# Editing a minibinder against a DUF2493 domain-containing protein

The surface covered by this binder lies on a DUF2493 domain-containing protein, where helices and loops come together. It presents a tryptophan among small alanines and glycines, with several positively charged arginines around them. The binder is a helical miniprotein of 75 residues. All structures and binding effects described here are model predictions, not experimental findings.

Target sequence: MAPFRVVIAGSRQFSDFGLLCERLDALLANKLAQGFEVVVLSGACRGADALGERYAQERGFAVERFPAEWAAFGRSAGPVRNRSMAQACDAAVVFWDGVSRGTANMVSEAQAAGKPVRVVRV

Starting binder sequence: MLSAYVERFLRRIFRGASDEQFERYRREVARHGPGGRELLDEFGEALSDLPEDPTPAEFDRAFQEALDVVERRRR

The two are predicted to dock like this:
Amino acid sequence: MAPFRVVIAGSRQFSDFGLLCERLDALLANKLAQGFEVVVLSGACRGADALGERYAQERGFAVERFPAEWAAFGRSAGPVRNRSMAQACDAAVVFWDGVSRGTANMVSEAQAAGKPVRVVRV
Amino acid sequence: MLSAYVERFLRRIFRGASDEQFERYRREVARHGPGGRELLDEFGEALSDLPEDPTPAEFDRAFQEALDVVERRRR
Repeated sequence: MAPFRVVIAGSRQFSDFGLLCERLDALLANKLAQGFEVVVLSGACRGADALGERYAQERGFAVERFPAEWAAFGRSAGPVRNRSMAQACDAAVVFWDGVSRGTANMVSEAQAAGKPVRVVRV
Repeated sequence: MLSAYVERFLRRIFRGASDEQFERYRREVARHGPGGRELLDEFGEALSDLPEDPTPAEFDRAFQEALDVVERRRR
């Protein structure tokens, strides 16, 4: 069964699990119908990342975590982590408040990697 | 928790901070024992939303945000 790797990311203040579920269920329906095994890629932050992991847990999807390595990369740790996720994923779904710079970077990295990205303004 | 990891973390993240801020954050991380790594990770994420060269006040706000998050989880 082929994997479909989706980044679920967003603002650290995002708390609307119902919205996340609604949007991810709709976006993944065709992939699941085609027999893909969904893998959720998580930046391991609170907020949207944590809710994405919860979403995966409730649906029985695997989670692959990409924690930032602050001691190794300093202030570049977030962007380095986001680039790794973008390179590893097949698509990204991002819940963005319009102001978080880290969340904007995730969108930018996915776009730079040529991956489909869906931004949900929240 | 007071290991070389904490020192490298703070030095890598924290280039513009005063010695007083550095020591205050170091003591606070130490007080959390095993939870100190979680505190540093939250601090790093909060700092990533700030411009390059945060002011001392911005460092303190980011650190307090991380503290609040970690302590809320312990309840």

At the start, Y5, F9 and I13 on the binder's helix 1 lie along the target's W70, A71 and G74. From helix 3, the binder's E45 and S48 also rest on W70. The binder's acidic E42, E45, D49 and E65 form salt bridges among the target's R12, R46 and R81. Each trial edits the working design, meaning the best binder so far, and is compared with it. Edits always refer to binder positions.

## Trial 1: I13Y + G44A + E65R

What is modeled first is I13Y + G44A + E65R, and it appears to impair binding. In the working design, I13 on helix 1 lies against the target's W70 and G74, G44 on helix 3 grazes W70, and E65 on helix 4 pairs with the target's R12 and R46. The variant cannot be placed reliably, so its contacts are unknown. Putting an arginine opposite other arginines could turn attraction into repulsion, but the bulky tyrosine might also interfere, and the edits are not separated here.

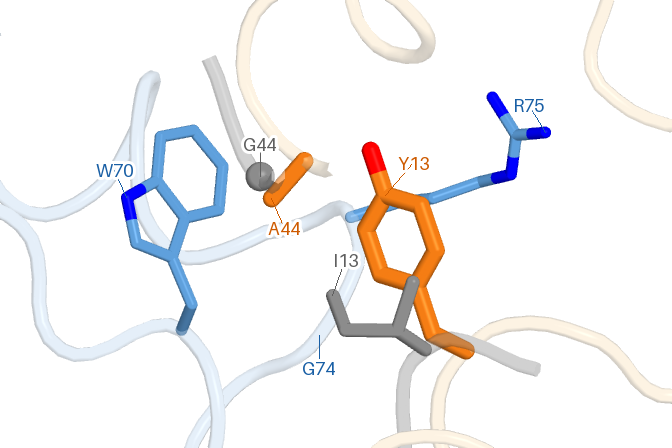
I13Y and G44A are shown near the target's W70, G74 and R75, with old side chains in gray, new ones in orange and target residues in blue. These views use one predicted model apiece and draw its polar contacts as dashes; the text goes by what most predictions agree on, which may be fewer bonds.

## Trial 2: L50A

Consider L50A. Relative to the working design, predicted affinity is neither raised nor lowered. This loop position only brushes the target's R101, whether it holds leucine or alanine. Elsewhere, the binder's D49 settles against the target's S100, while its I13 leaves W70. The leucine seems to contribute little to the interface, and the starting sequence stays in use.

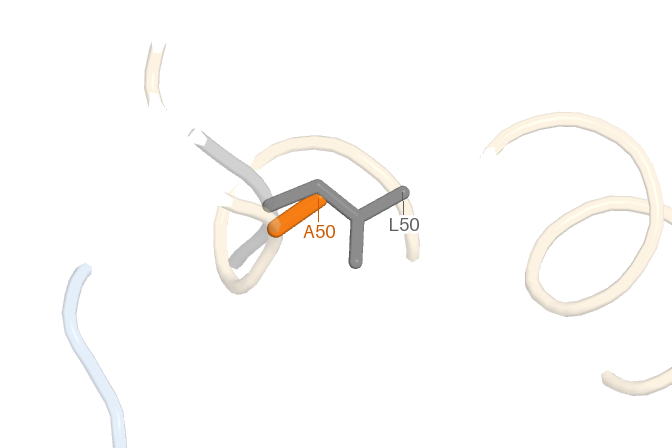
L50A is shown with no target residue near enough to draw.

## Trial 3: I13L

With I13L, predicted binding is preserved at about the same level. Leucine is as large and hydrophobic as isoleucine but branches farther from the backbone. It keeps the contacts from helix 1 to the target's W70 and G74 and also reaches R75. That extra reach brings no clear benefit in this setting, so the edit is not carried forward.

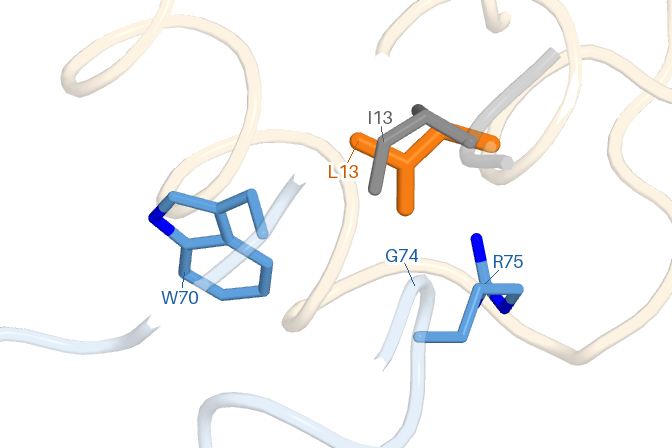
I13L is shown beside the target's W70, G74 and R75.

## Trial 4: Y5K

The computed affinity of the Y5K variant comes out behind that of the working design. Y5, on helix 1, rests its ring on the target's A71, whereas the lysine variant has no dependable bound arrangement. A flexible, charged chain is probably a poor replacement for a flat ring against alanine, and added positive charge may be unwelcome near so many arginines. Y5 stays.

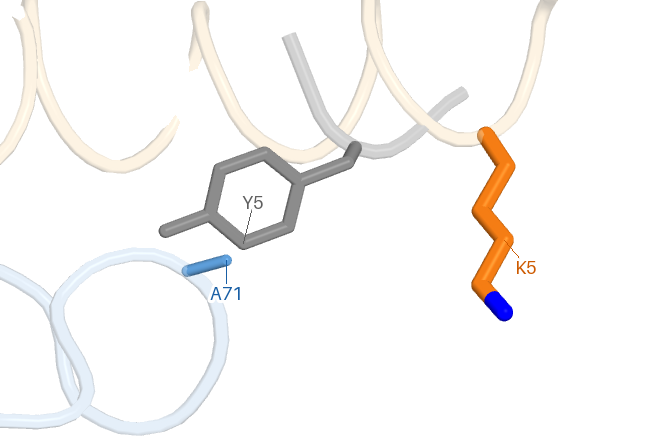
Y5K is shown near the target's A71, with the variant superimposed on the earlier design's pose.

## Trial 5: R8A + E52A + F59Y

R8A + E52A + F59Y is predicted to leave the binder about as effective at binding as the working design. Position 8 on helix 1 skims the target's A71 before and after, as loop position 52 does the target's R75. Position 59 on helix 4 makes no lasting contact with either ring. The binder's I13 loses touch with W70, at no evident cost. These side chains appear peripheral, and none of the edits is kept.

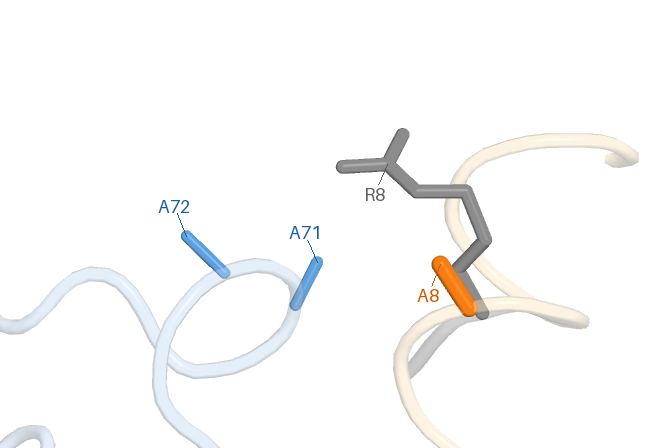
R8A is shown near the target's A71 and A72.

## Trial 6: G44A

Modeled binding by the G44A variant resembles that of the working design. The added methyl group on helix 3 turns a glancing contact with the target's W70 into real packing, and alanine generally suits a helix, yet no advantage follows and glycine remains. This result does suggest that the setback in trial 1 involves I13Y, E65R or the combination, since G44A alone is tolerated.

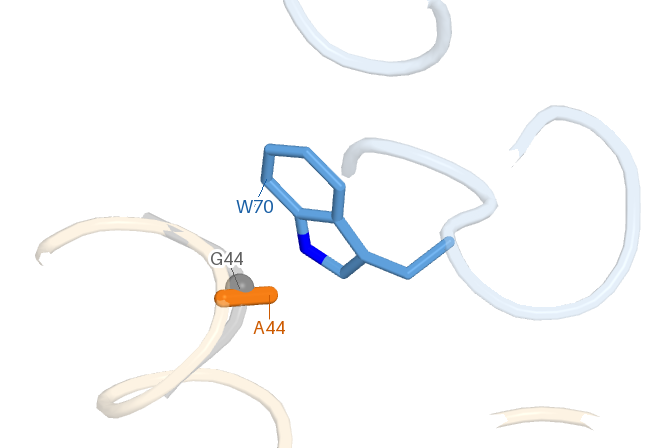
G44A is shown next to the target's W70.

## Trial 7: F59H

The next edit is F59H, and in the model it appears to leave binding unaffected. Neither phenylalanine nor the smaller, more polar histidine engages the target steadily from this spot on helix 4. The binder's R73 moves close to the target's R46, a meeting of like charges that carries no visible penalty. The working design is unchanged.

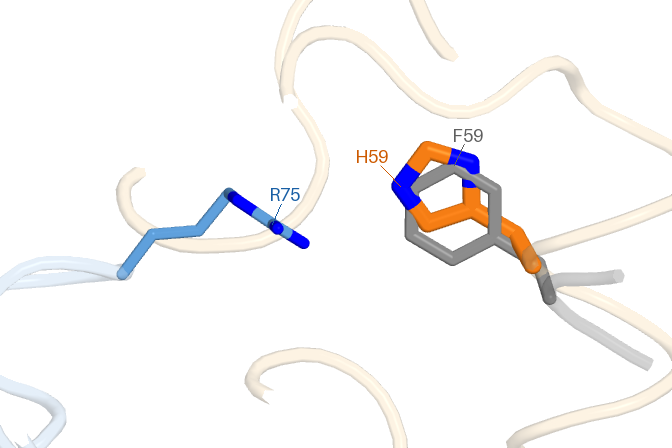
F59H is shown with the target's R75.

## Trial 8: D41S + E42L + P51S

Consider D41S + E42L + P51S. Predicted affinity is lowered relative to the working design. Beforehand, D41 on helix 3 just reaches the target's W70, its neighbor E42 forms a salt bridge with the target's R46, and loop residue P51 lies at the edge of the target's R101. Afterward, the model finds no trustworthy placement. Removing acids that face a basic surface is a plausible cause, although losing proline could also loosen the loop. The set is dropped without a single culprit identified.

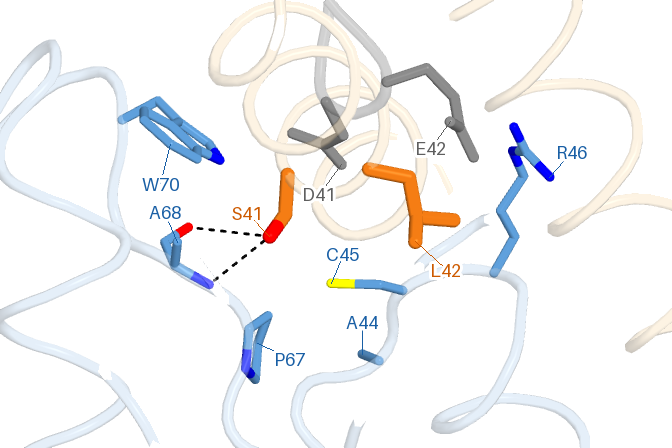
D41S and E42L are shown by the target's C45, R46, A68 and W70.

## Trial 9: V69P

In the V69P mutant, computed binding is essentially preserved. Proline lies against the target's R46 as valine does, although it tends to disturb helices and here sits in helix 4. The binder's E65 loses its salt bridge to R46 while keeping the one to the target's R12, which suggests that the link from E65 to R46 is dispensable. With nothing gained, V69 is retained.

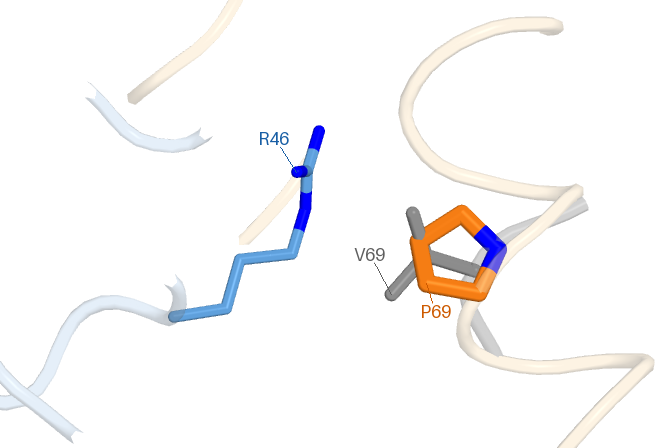
V69P is shown against the target's R46.

## Trial 10: Y5L + E42I + S48R

Set against the working design, Y5L + E42I + S48R comes out behind in predicted affinity. The edits remove the helix 1 ring that covers the target's A71, the helix 3 acid that pairs with its R46, and the helix 3 serine beside its W70. No convincing complex emerges. Arginine at position 48 may be repelled by the target's nearby R101, but positions 5 and 42 have also been changed in earlier weaker variants, so any of the edits could be responsible. All are discarded.

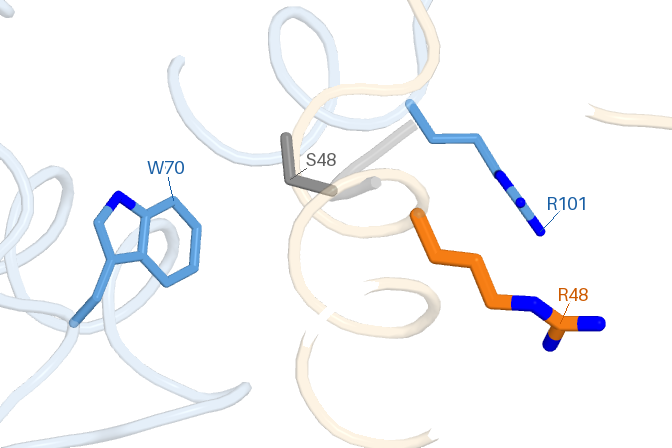
S48R is shown near the target's W70 and R101.

## Trial 11: S48M

S48M is predicted to make the binder more effective at binding than the working design. Serine at this helix 3 position touches only the target's W70. Methionine keeps that contact and extends to the target's G78, P79 and G102. Its long, flexible, uncharged side chain probably fills space that serine leaves open, since glycines leave room for a neighbor to approach.

Elsewhere, the binder's R12 now leans on the target's A72 and G74, its D49 packs against S100, and its I13 slips off W70. S48M enters the working design.

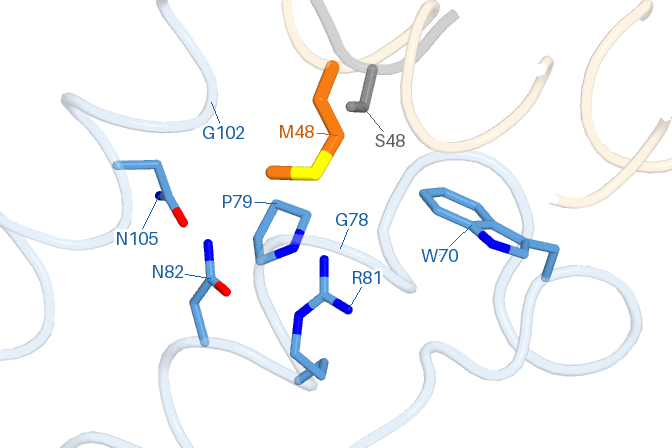
S48M is shown among the target's W70, G78, P79 and G102.

## Trial 12: I13L + E45V + L50F

Modeled binding by the I13L + E45V + L50F variant trails far behind that of the working design. Before the edits, I13 on helix 1 contacts the target's G74 and R75, and loop residue L50 lightly meets its R75 and R101. E45 on helix 3 lies against the target's C45 and W70 while forming a salt bridge with R81.

The variant's position on the target is too uncertain to read. E45V is a natural suspect, because valine lacks both the reach and the charge of glutamate and I13L was tolerated earlier. The larger ring at position 50 cannot be excluded, however. The working design stands.

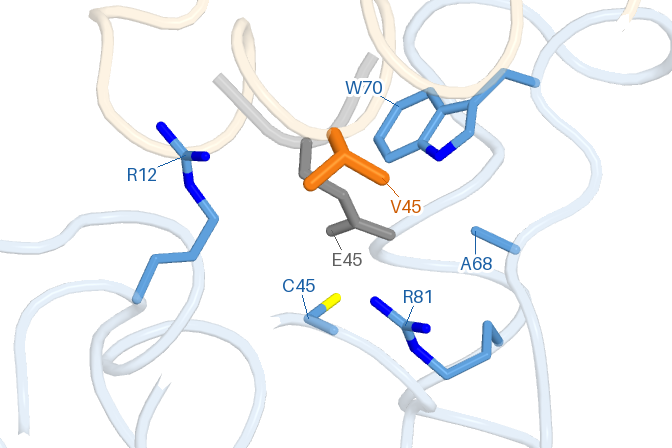
E45V is shown with the target's R12, C45, A68, W70 and R81.

## Trial 13: F9T + S18D + L50A

What is modeled here is F9T + S18D + L50A, and it appears to enhance binding. On helix 1, phenylalanine at position 9 contacts the target's W70, while the smaller threonine contacts both W70 and A71. Loop position 18 stays clear of the target, and A50 retains only a faint contact with its R101. The binder's I13 returns to W70 and leaves R75, and the binder's R12 gives up its packing on A72 and G74.

Threonine may let helix 1 seat differently, and aspartate may help through long-range attraction to the basic surface. L50A was neutral alone in an earlier background, but no edit can be given the credit. All three are carried forward.

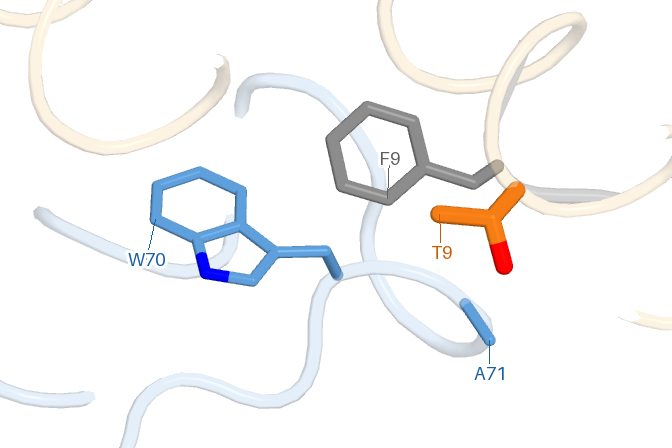
F9T is shown beside the target's W70 and A71.

## Trial 14: I13L

Consider I13L again, now in the updated working design. Predicted affinity is raised. Isoleucine here contacts only the target's W70, whereas leucine spans W70, G74 and R75. The binder's E45 also gains a backbone hydrogen bond with the target's R12.

Leucine reaches the same target residues as in trial 3, where it made no difference. The intervening edits, perhaps including the smaller neighbor T9 on helix 1, may have made its shape more useful. A neutral substitution can be worth retesting once its surroundings change. I13L joins the working design.

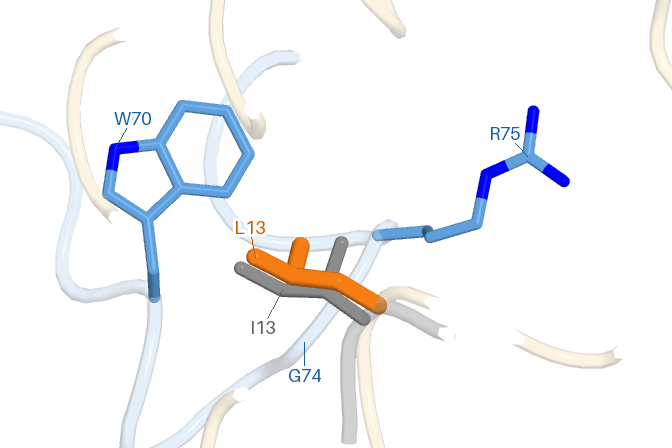
I13L is shown in its new background with the target's W70, G74 and R75.

## Trial 15: A46Y

With A46Y, computed binding is greatly diminished. The binder's A46, on helix 3, lies just within reach of the target's R12. Tyrosine packs against that arginine and hydrogen bonds to the target's R46, but the binder's E65 loses its salt bridges to both. The large ring seems to intrude on an existing charge network, and its new contacts do not make up for the disruption. Alanine is kept.

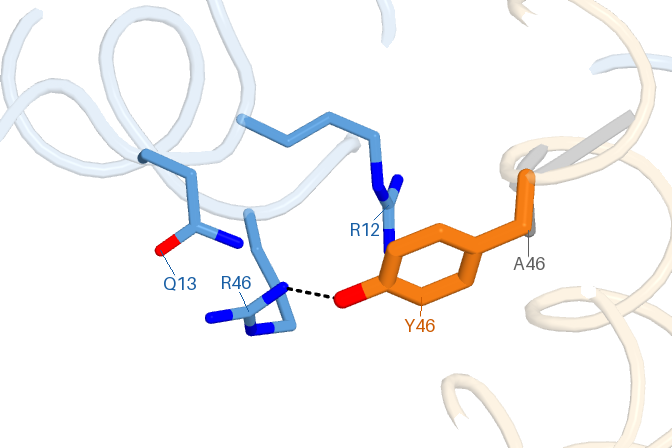
A46Y is shown among the target's R12, Q13 and R46.

## Trial 16: R72A

The predicted affinity of the R72A variant comes out even with that of the working design. This helix 4 position has no persistent target contact as either arginine or alanine. Removing a positive charge is evidently not enough to help here, even against a basic surface, and the edit is left out.

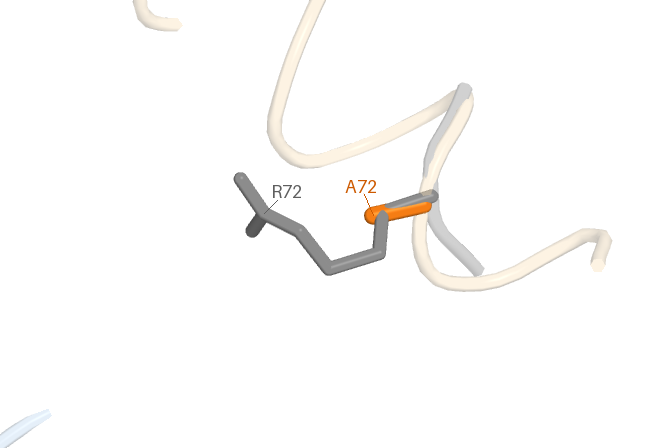
R72A is shown with no target residue close enough to appear.

## Trial 17: A46D

A46D is predicted to make the binder far less effective at binding than the working design. Where alanine only grazes the target's R12, aspartate forms salt bridges with the target's R12 and R46. However, the binder's E65 loses its bridge to R12, and the binder's P51 loses a backbone hydrogen bond with the target's R75.

Tyrosine and aspartate differ greatly in chemistry, yet both separate E65 from the target's R12. The likely lesson is that position 46 must stay small and unobtrusive so that its neighbors can engage the arginines. A46D is not adopted.

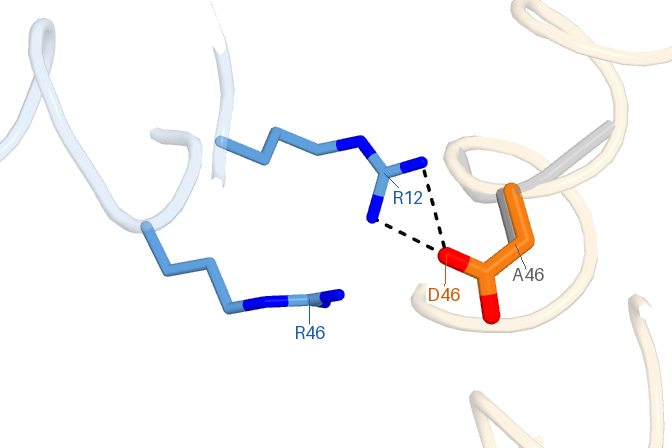
A46D is shown with the target's R12 and R46.

## The final design and what this target favors

The best design overall is the one from trial 14, carrying F9T + I13L + S18D + S48M + L50A. It is predicted to bind far better than the starting design, and its modeled interface is confident.

Final binder sequence: MLSAYVERTLRRLFRGADDEQFERYRREVARHGPGGRELLDEFGEALMDAPEDPTPAEFDRAFQEALDVVERRRR

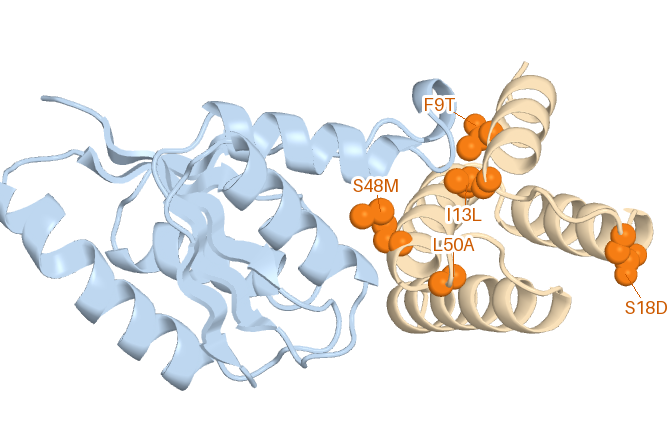
The whole final complex is shown with the target in pale blue, the binder in pale orange and the side chains that differ from the start as orange spheres.

The predictions favor close, uncharged packing around the target's W70. Methionine at binder position 48 extends that packing to the target's G78, P79 and G102. On helix 1, the favored arrangement has tyrosine at 5 over the target's A71, threonine at 9 and, in this background, leucine at 13 reaching G74 and R75. The binder's R12 adds hydrogen bonds to the backbone of the target's A71 and A72.

Around this center, the predictions favor keeping the established acids. The binder's E42 pairs with the target's R46, E45 with R81, D49 with R12, and E65 with R12 and R46. D49 also hydrogen bonds to the target's S100 and the backbone of R101 and G102, although it is never edited and its individual worth is untested. The edits tried at binder positions 8, 52, 59 and 72 make little difference.

The predictions disfavor lysine at binder position 5 and either tyrosine or aspartate in place of alanine at 46. Replacing the binder's E42, E45 or E65 also looks risky, though that evidence comes only from combined edits. Above all, the modeled target favors filling the space beside W70 while leaving the salt bridges around its R12 undisturbed.